# Side-chain requirements of a minibinder against a bacteriocin

The target was a bacterial protein, a bacteriocin, represented by this sequence: MTDFSAENINQALLELENKLDGEARTHFSSLPPSHKKEWLRYINEAKKDETKLRRLEKMKADLLRR

The starting design was a 79-residue minibinder: EDENDTEEERQRRAATFVQMFLEDQDPEEIAKLSEEEFRAEIRKLFEWFPGVPPEARREIEANAIRRWEAAKAARAAAQ

A model of the two together, with the target as the first chain:
Amino acid sequence: MTDFSAENINQALLELENKLDGEARTHFSSLPPSHKKEWLRYINEAKKDETKLRRLEKMKADLLRR
Amino acid sequence: EDENDTEEERQRRAATFVQMFLEDQDPEEIAKLSEEEFRAEIRKLFEWFPGVPPEARREIEANAIRRWEAAKAARAAAQ
Repeated sequence: MTDFSAENINQALLELENKLDGEARTHFSSLPPSHKKEWLRYINEAKKDETKLRRLEKMKADLLRR
Repeated sequence: EDENDTEEERQRRAATFVQMFLEDQDPEEIAKLSEEEFRAEIRKLFEWFPGVPPEARREIEANAIRRWEAAKAARAAAQ
């Protein structure tokens, strides 16, 4: 389980946002903090980088559907 | 923007995350788990994303177990 101290959470959220561009990034930035943290947990709990990338793409697809 | 999460919206969002987590699990990795270990993983997901209604939880768990069984069978056939 990923340990999310306040400092680590803020840095992880910035890193996640930086992986996005265009409309997806705009929609992510407008999400409530609780929604952002749910996505962060989903993506970061993956053990393999390949799984992290697939989960990132799911988030992007969800953001673009809005 | 007006963020208006009803209890139903919160419940649906929690269920969605648990389903996405389970559907994206690597079959090769979950096939290494015993049934008890896999059920423990399912329980952790519901703890991380609380509020899933009981009927939805039962359905999600049943589907997850079917996926785990298929993964175990595929691993056994590949050996």

The site was largely helical. Target residues W39 and Y42 formed an aromatic centre, flanked by H35 and E38, by R41 and E45, and by a basic stretch comprising K48, R54, R55 and K58. The binder met this surface mainly through helix 1, with further contacts from helices 2 and 3 and from its loops. All structures and binding effects described here were computed, and none was measured. Each mutant was made from, and compared with, the best design up to that point, called the template.

## The aromatic centre and the K48 loop

E29D shortened a glutamate in binder helix 2 that lay against target K48 and formed a salt bridge with it. Computed binding was essentially unchanged, and the template was kept. The aspartate gave up the packing but preserved the salt bridge, suggesting that charge mattered more than reach.

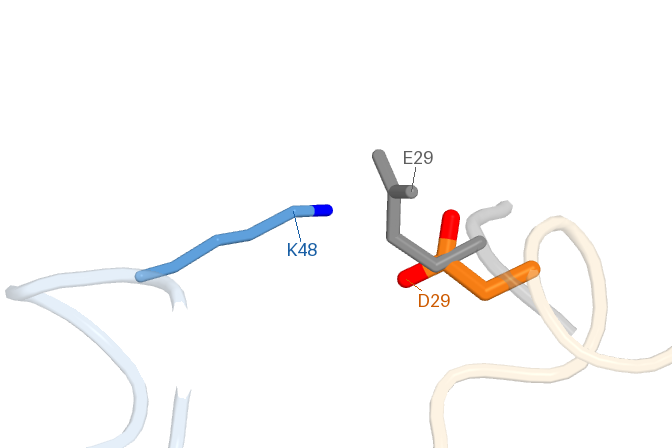
E29D beside target K48, with the old side chain in gray, the new one in orange and the target in blue. In every panel, a dashed line is a polar contact in that particular model; the text goes by what most predictions agree on, which may be fewer bonds.

F17E placed an acid in helix 1, where the phenylalanine had rested against target E38, W39 and Y42. The mutant underperformed in silico and could not be placed reliably on the target. It probably suffered both from losing aromatic packing and from bringing a negative charge near target E38.

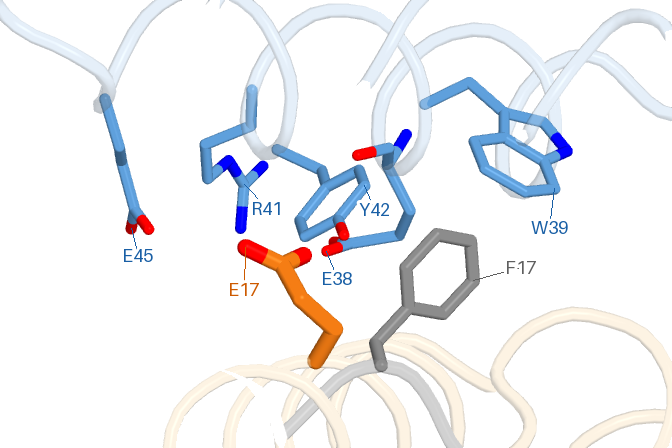
F17E with target E38, W39, R41, Y42 and E45.

One helical turn along, F21R replaced a ring that contacted target Y42, E45 and R55, at a position that also made a backbone hydrogen bond to R55. The prediction came out about level, and the mutation was not retained. The arginine lay against target E45 and formed a salt bridge with it, but approached the like charge of target R55, while binder D2 gained hydrogen bonds and packing with target S34. These gains and costs may have cancelled.

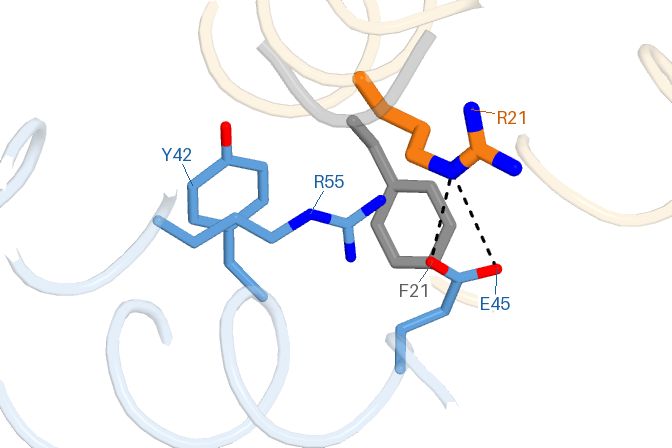
F21R with target Y42, E45 and R55.

F17Y added a hydroxyl to the helix 1 ring seated against target E38, W39 and Y42. The result was a predicted loss, with no dependable model of the complex. Together with F17E, this suggested a snug site with little tolerance for a polar group, even on an intact ring.

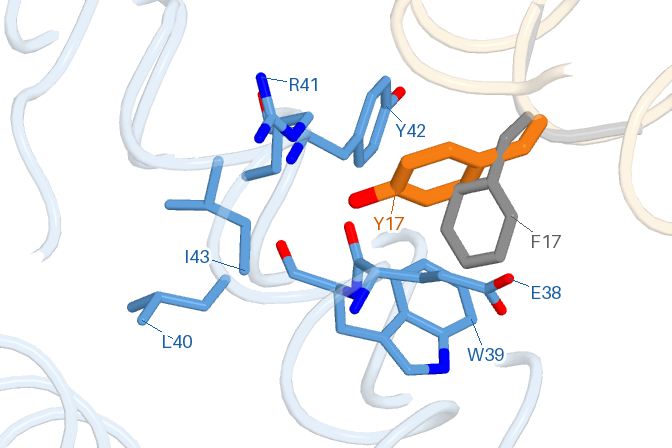
F17Y overlaid on the template's pose, with target E38, W39, R41 and Y42 among the residues drawn.

E29R reversed the charge of the helix 2 glutamate paired with target K48. Computed binding went down. The bound arrangement was uncertain, but repulsion from the lysine would explain why aspartate was tolerated here and arginine was not.

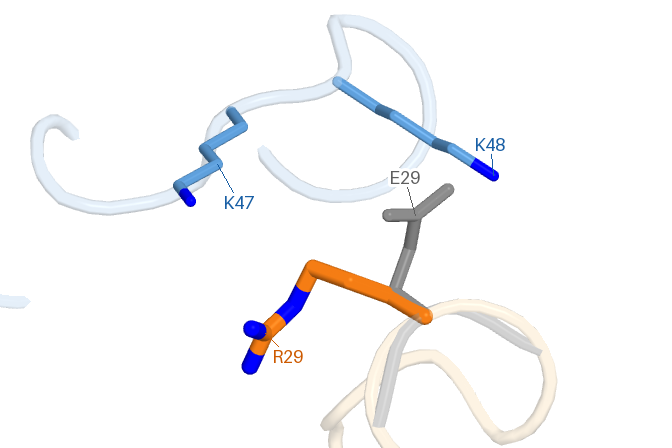
E29R superimposed on the template's pose, near target K47 and K48.

## The basic flank and the binder's N-terminus

E23L substituted leucine for a helix 1 glutamate that only grazed target K58. The mutant came out behind in the prediction, and its position on the target was unresolved. So marginal a contact did not readily explain the loss, although longer-range attraction to the basic flank may have contributed.

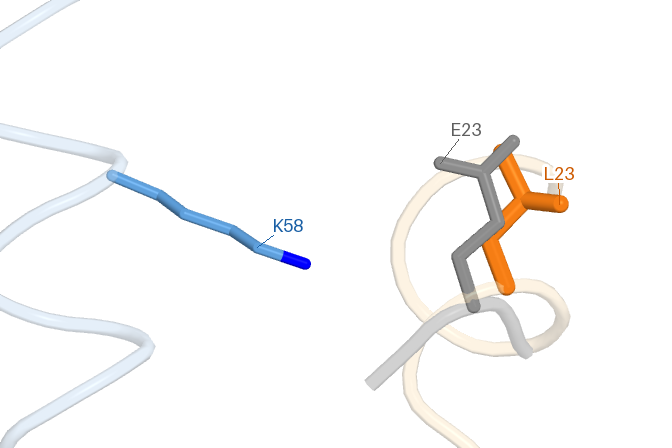
E23L near target K58.

Its neighbour in helix 1, D24, hydrogen-bonded to target Y42, lay against R55 and K58, and formed a salt bridge with K58. D24Q, which introduced a longer, neutral amide, underperformed in silico. No trustworthy contacts could be assigned, but glutamine cannot form a salt bridge, and its extra length may have misaligned the hydrogen bond.

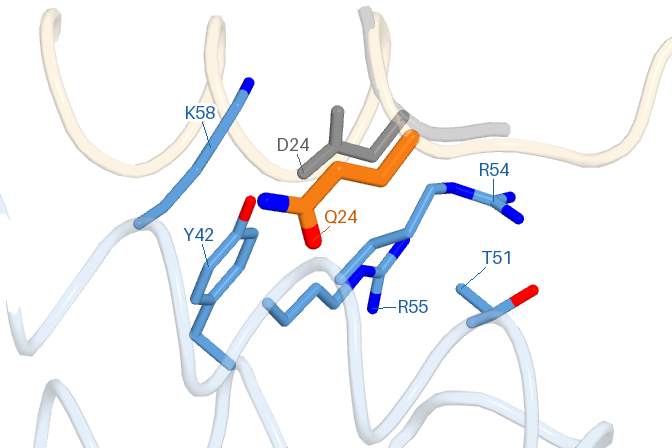
D24Q overlaid on the template's pose, with target Y42, T51, R54, R55 and K58.

E1Y put an aromatic residue at the start of the binder's N-terminal loop, where glutamate had brushed target S30. Predicted binding hardly moved, so the template stood. The tyrosine made no lasting contact with the target, as might be expected of a mobile chain end.

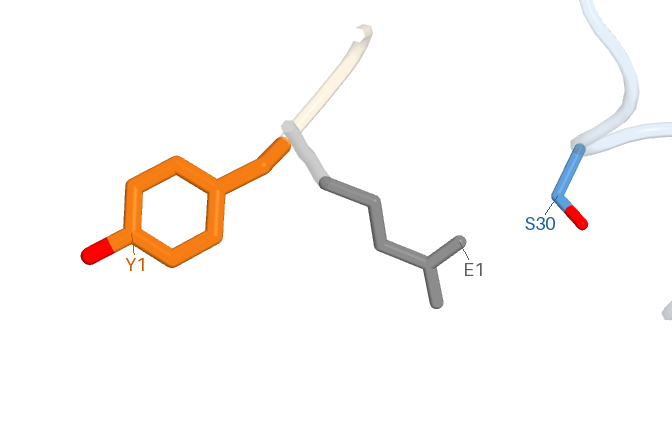
E1Y with target S30.

D26W introduced a bulky ring into the loop after helix 1, replacing an aspartate that formed a salt bridge with target K48. The mutant roughly matched the template in silico and was not carried forward. Tryptophan leaned against the same lysine, so packing may have compensated for the lost charge pair.

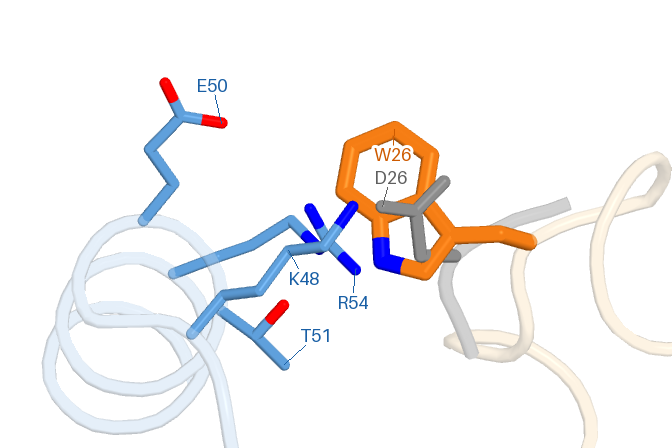
D26W with target K48, E50, T51 and R54.

E1S exchanged the N-terminal glutamate, with its glancing approach to target S30, for a small polar residue. This gave a predicted gain, and the mutant became the template. Like tyrosine, serine had no persistent partner on the target, so the contacts did not account for the improvement.

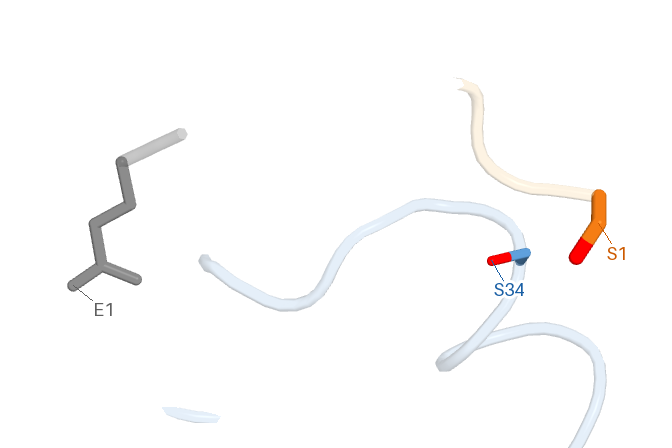
E1S near target S34, with the previous binder laid onto the new pose.

## Helices 1 and 3 across the target face

W48L reduced the size of a helix 3 side chain that lay across target R41 and E45. The mutant came out ahead in the prediction, making E1S + W48L the template. Leucine kept the contact with target E45, and the position gained a backbone hydrogen bond to target R41. A smaller hydrophobic group may have let the helix settle more closely.

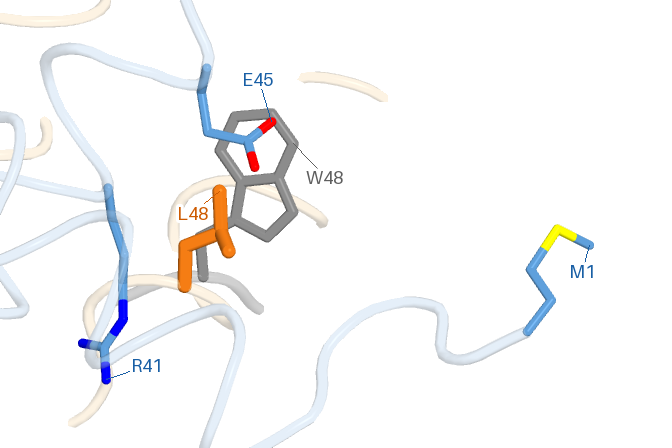
W48L with target M1, R41 and E45.

M20Q placed a polar amide of similar length in helix 1, where methionine had nestled against target W39 and Y42. Computed binding went down sharply, and no well-defined complex emerged. Methionine's flexible, nonpolar chain suits aromatic surfaces, whereas glutamine would probably have had to shed water without finding replacement hydrogen bonds.

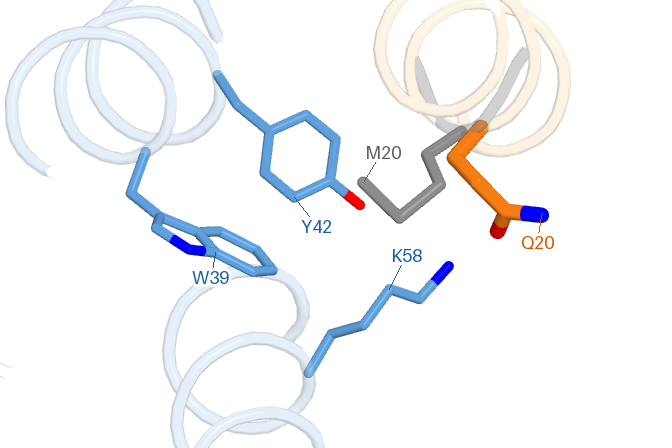
M20Q superimposed on the template's pose, with target W39, Y42 and K58.

F21E put a carboxylate in place of the helix 1 ring that touched target Y42, E45 and R55. A large predicted loss followed, leaving the binding geometry undetermined. Since arginine had been tolerated on the earlier template, removal of the ring was an unlikely sole cause. Repulsion from target E45, or partial burial of the acid, was more plausible.

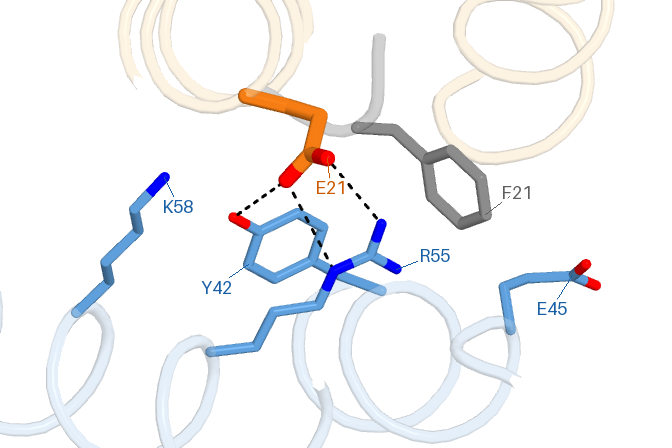
F21E with target Y42, E45, R55 and K58.

R13L replaced a helix 1 arginine that lay along target H35 and E38, hydrogen-bonding to the former and forming a salt bridge with the latter. The mutant came out far behind in the prediction. It could not be positioned with confidence, but leucine can supply neither polar interaction, which suggested that these helped anchor this end of the helix.

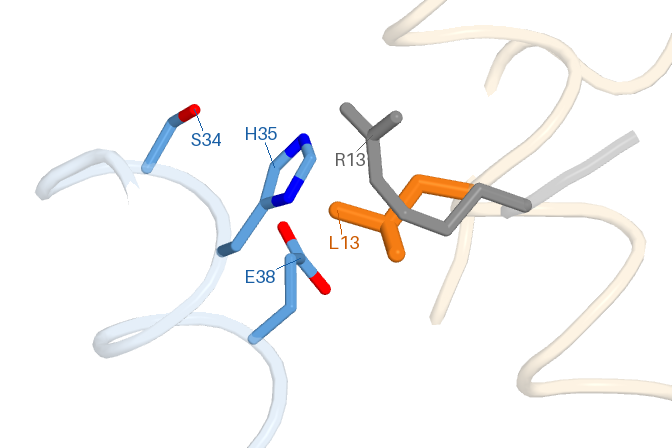
R13L with target S34, H35 and E38.

F21S exchanged the helix 1 phenylalanine, still against target Y42, E45 and R55, for a small hydroxyl-bearing residue. It outperformed the template in silico by a wide margin and was carried forward. The serine touched target Y42 and made a backbone hydrogen bond to target R55. In helix 3, binder L45 now met target E45, and binder E41 formed a salt bridge with target K47, although it also approached the like charge of target E45. Binder D24 lost its salt bridge to target K58. Removing the ring without adding a long or acidic side chain may have made room for helix 3 to engage more fully.

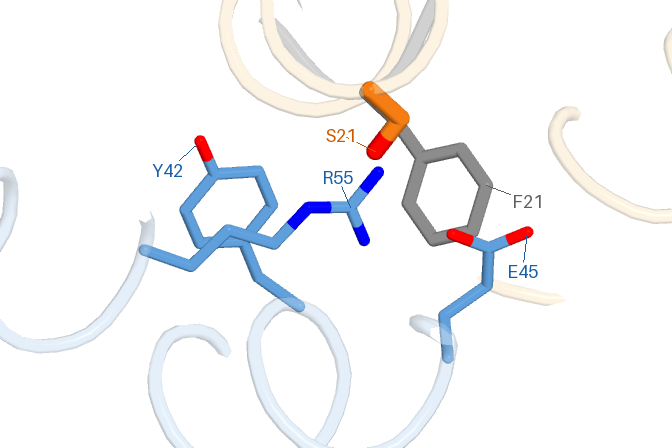
F21S with target Y42, E45 and R55.

D24M made a helix 1 position hydrophobic where, in this template, aspartate hydrogen-bonded to target Y42 and formed a salt bridge with target R55. Computed binding went down, and the template was kept. Methionine lay against target R54 and R55 and made a backbone hydrogen bond to R54, but these contacts apparently did not make up for those lost. As with D24Q, the result pointed to a preference for a short acid.

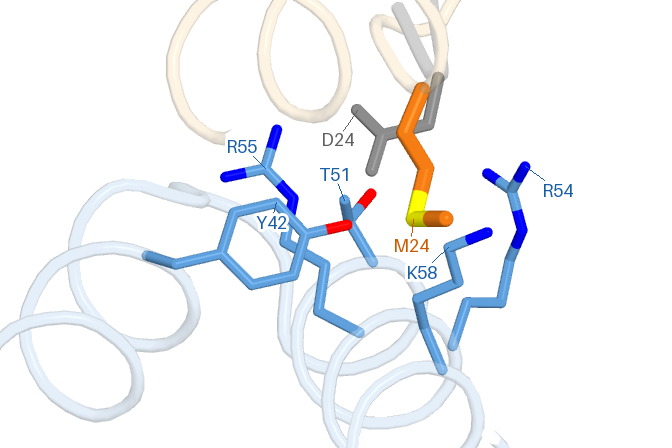
D24M with target Y42, T51, R54, R55 and K58.

## The interface as a whole

The best design overall was E1S + W48L + F21S, which came out far ahead of the start in the prediction and had a confidently modelled interface. Its sequence was: SDENDTEEERQRRAATFVQMSLEDQDPEEIAKLSEEEFRAEIRKLFELFPGVPPEARREIEANAIRRWEAAKAARAAAQ

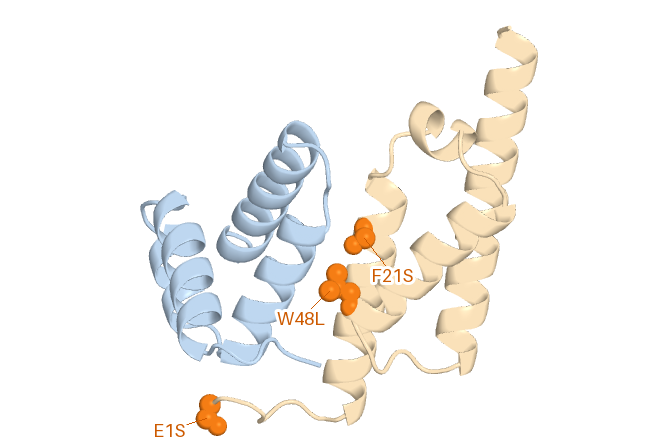
The final complex, with the target in pale blue, the binder in pale orange and the side chains changed by E1S + W48L + F21S as orange spheres.

The predictions favored a nonpolar centre on binder helix 1, with F17 and M20 against target W39 and Y42. On either side they favored complementary charges: arginine at binder position 13 for target H35 and E38, and aspartate at position 24 for target Y42 and the basic flank. An acid of either length suited binder position 29, opposite target K48, and glutamate was preferred to leucine at position 23.

Near target E45, the predictions favored less bulk, with serine at binder position 21 and leucine at 48 accompanying a broader contact from helix 3. Binder position 26 accepted either aspartate or tryptophan, and serine was preferred at position 1 for reasons the contacts did not reveal. The changes to avoid, by the same calculations, were polar replacements at binder positions 17 and 20, an acid at 21, a positive charge at 29, and loss of the charged side chains at 13 and 24.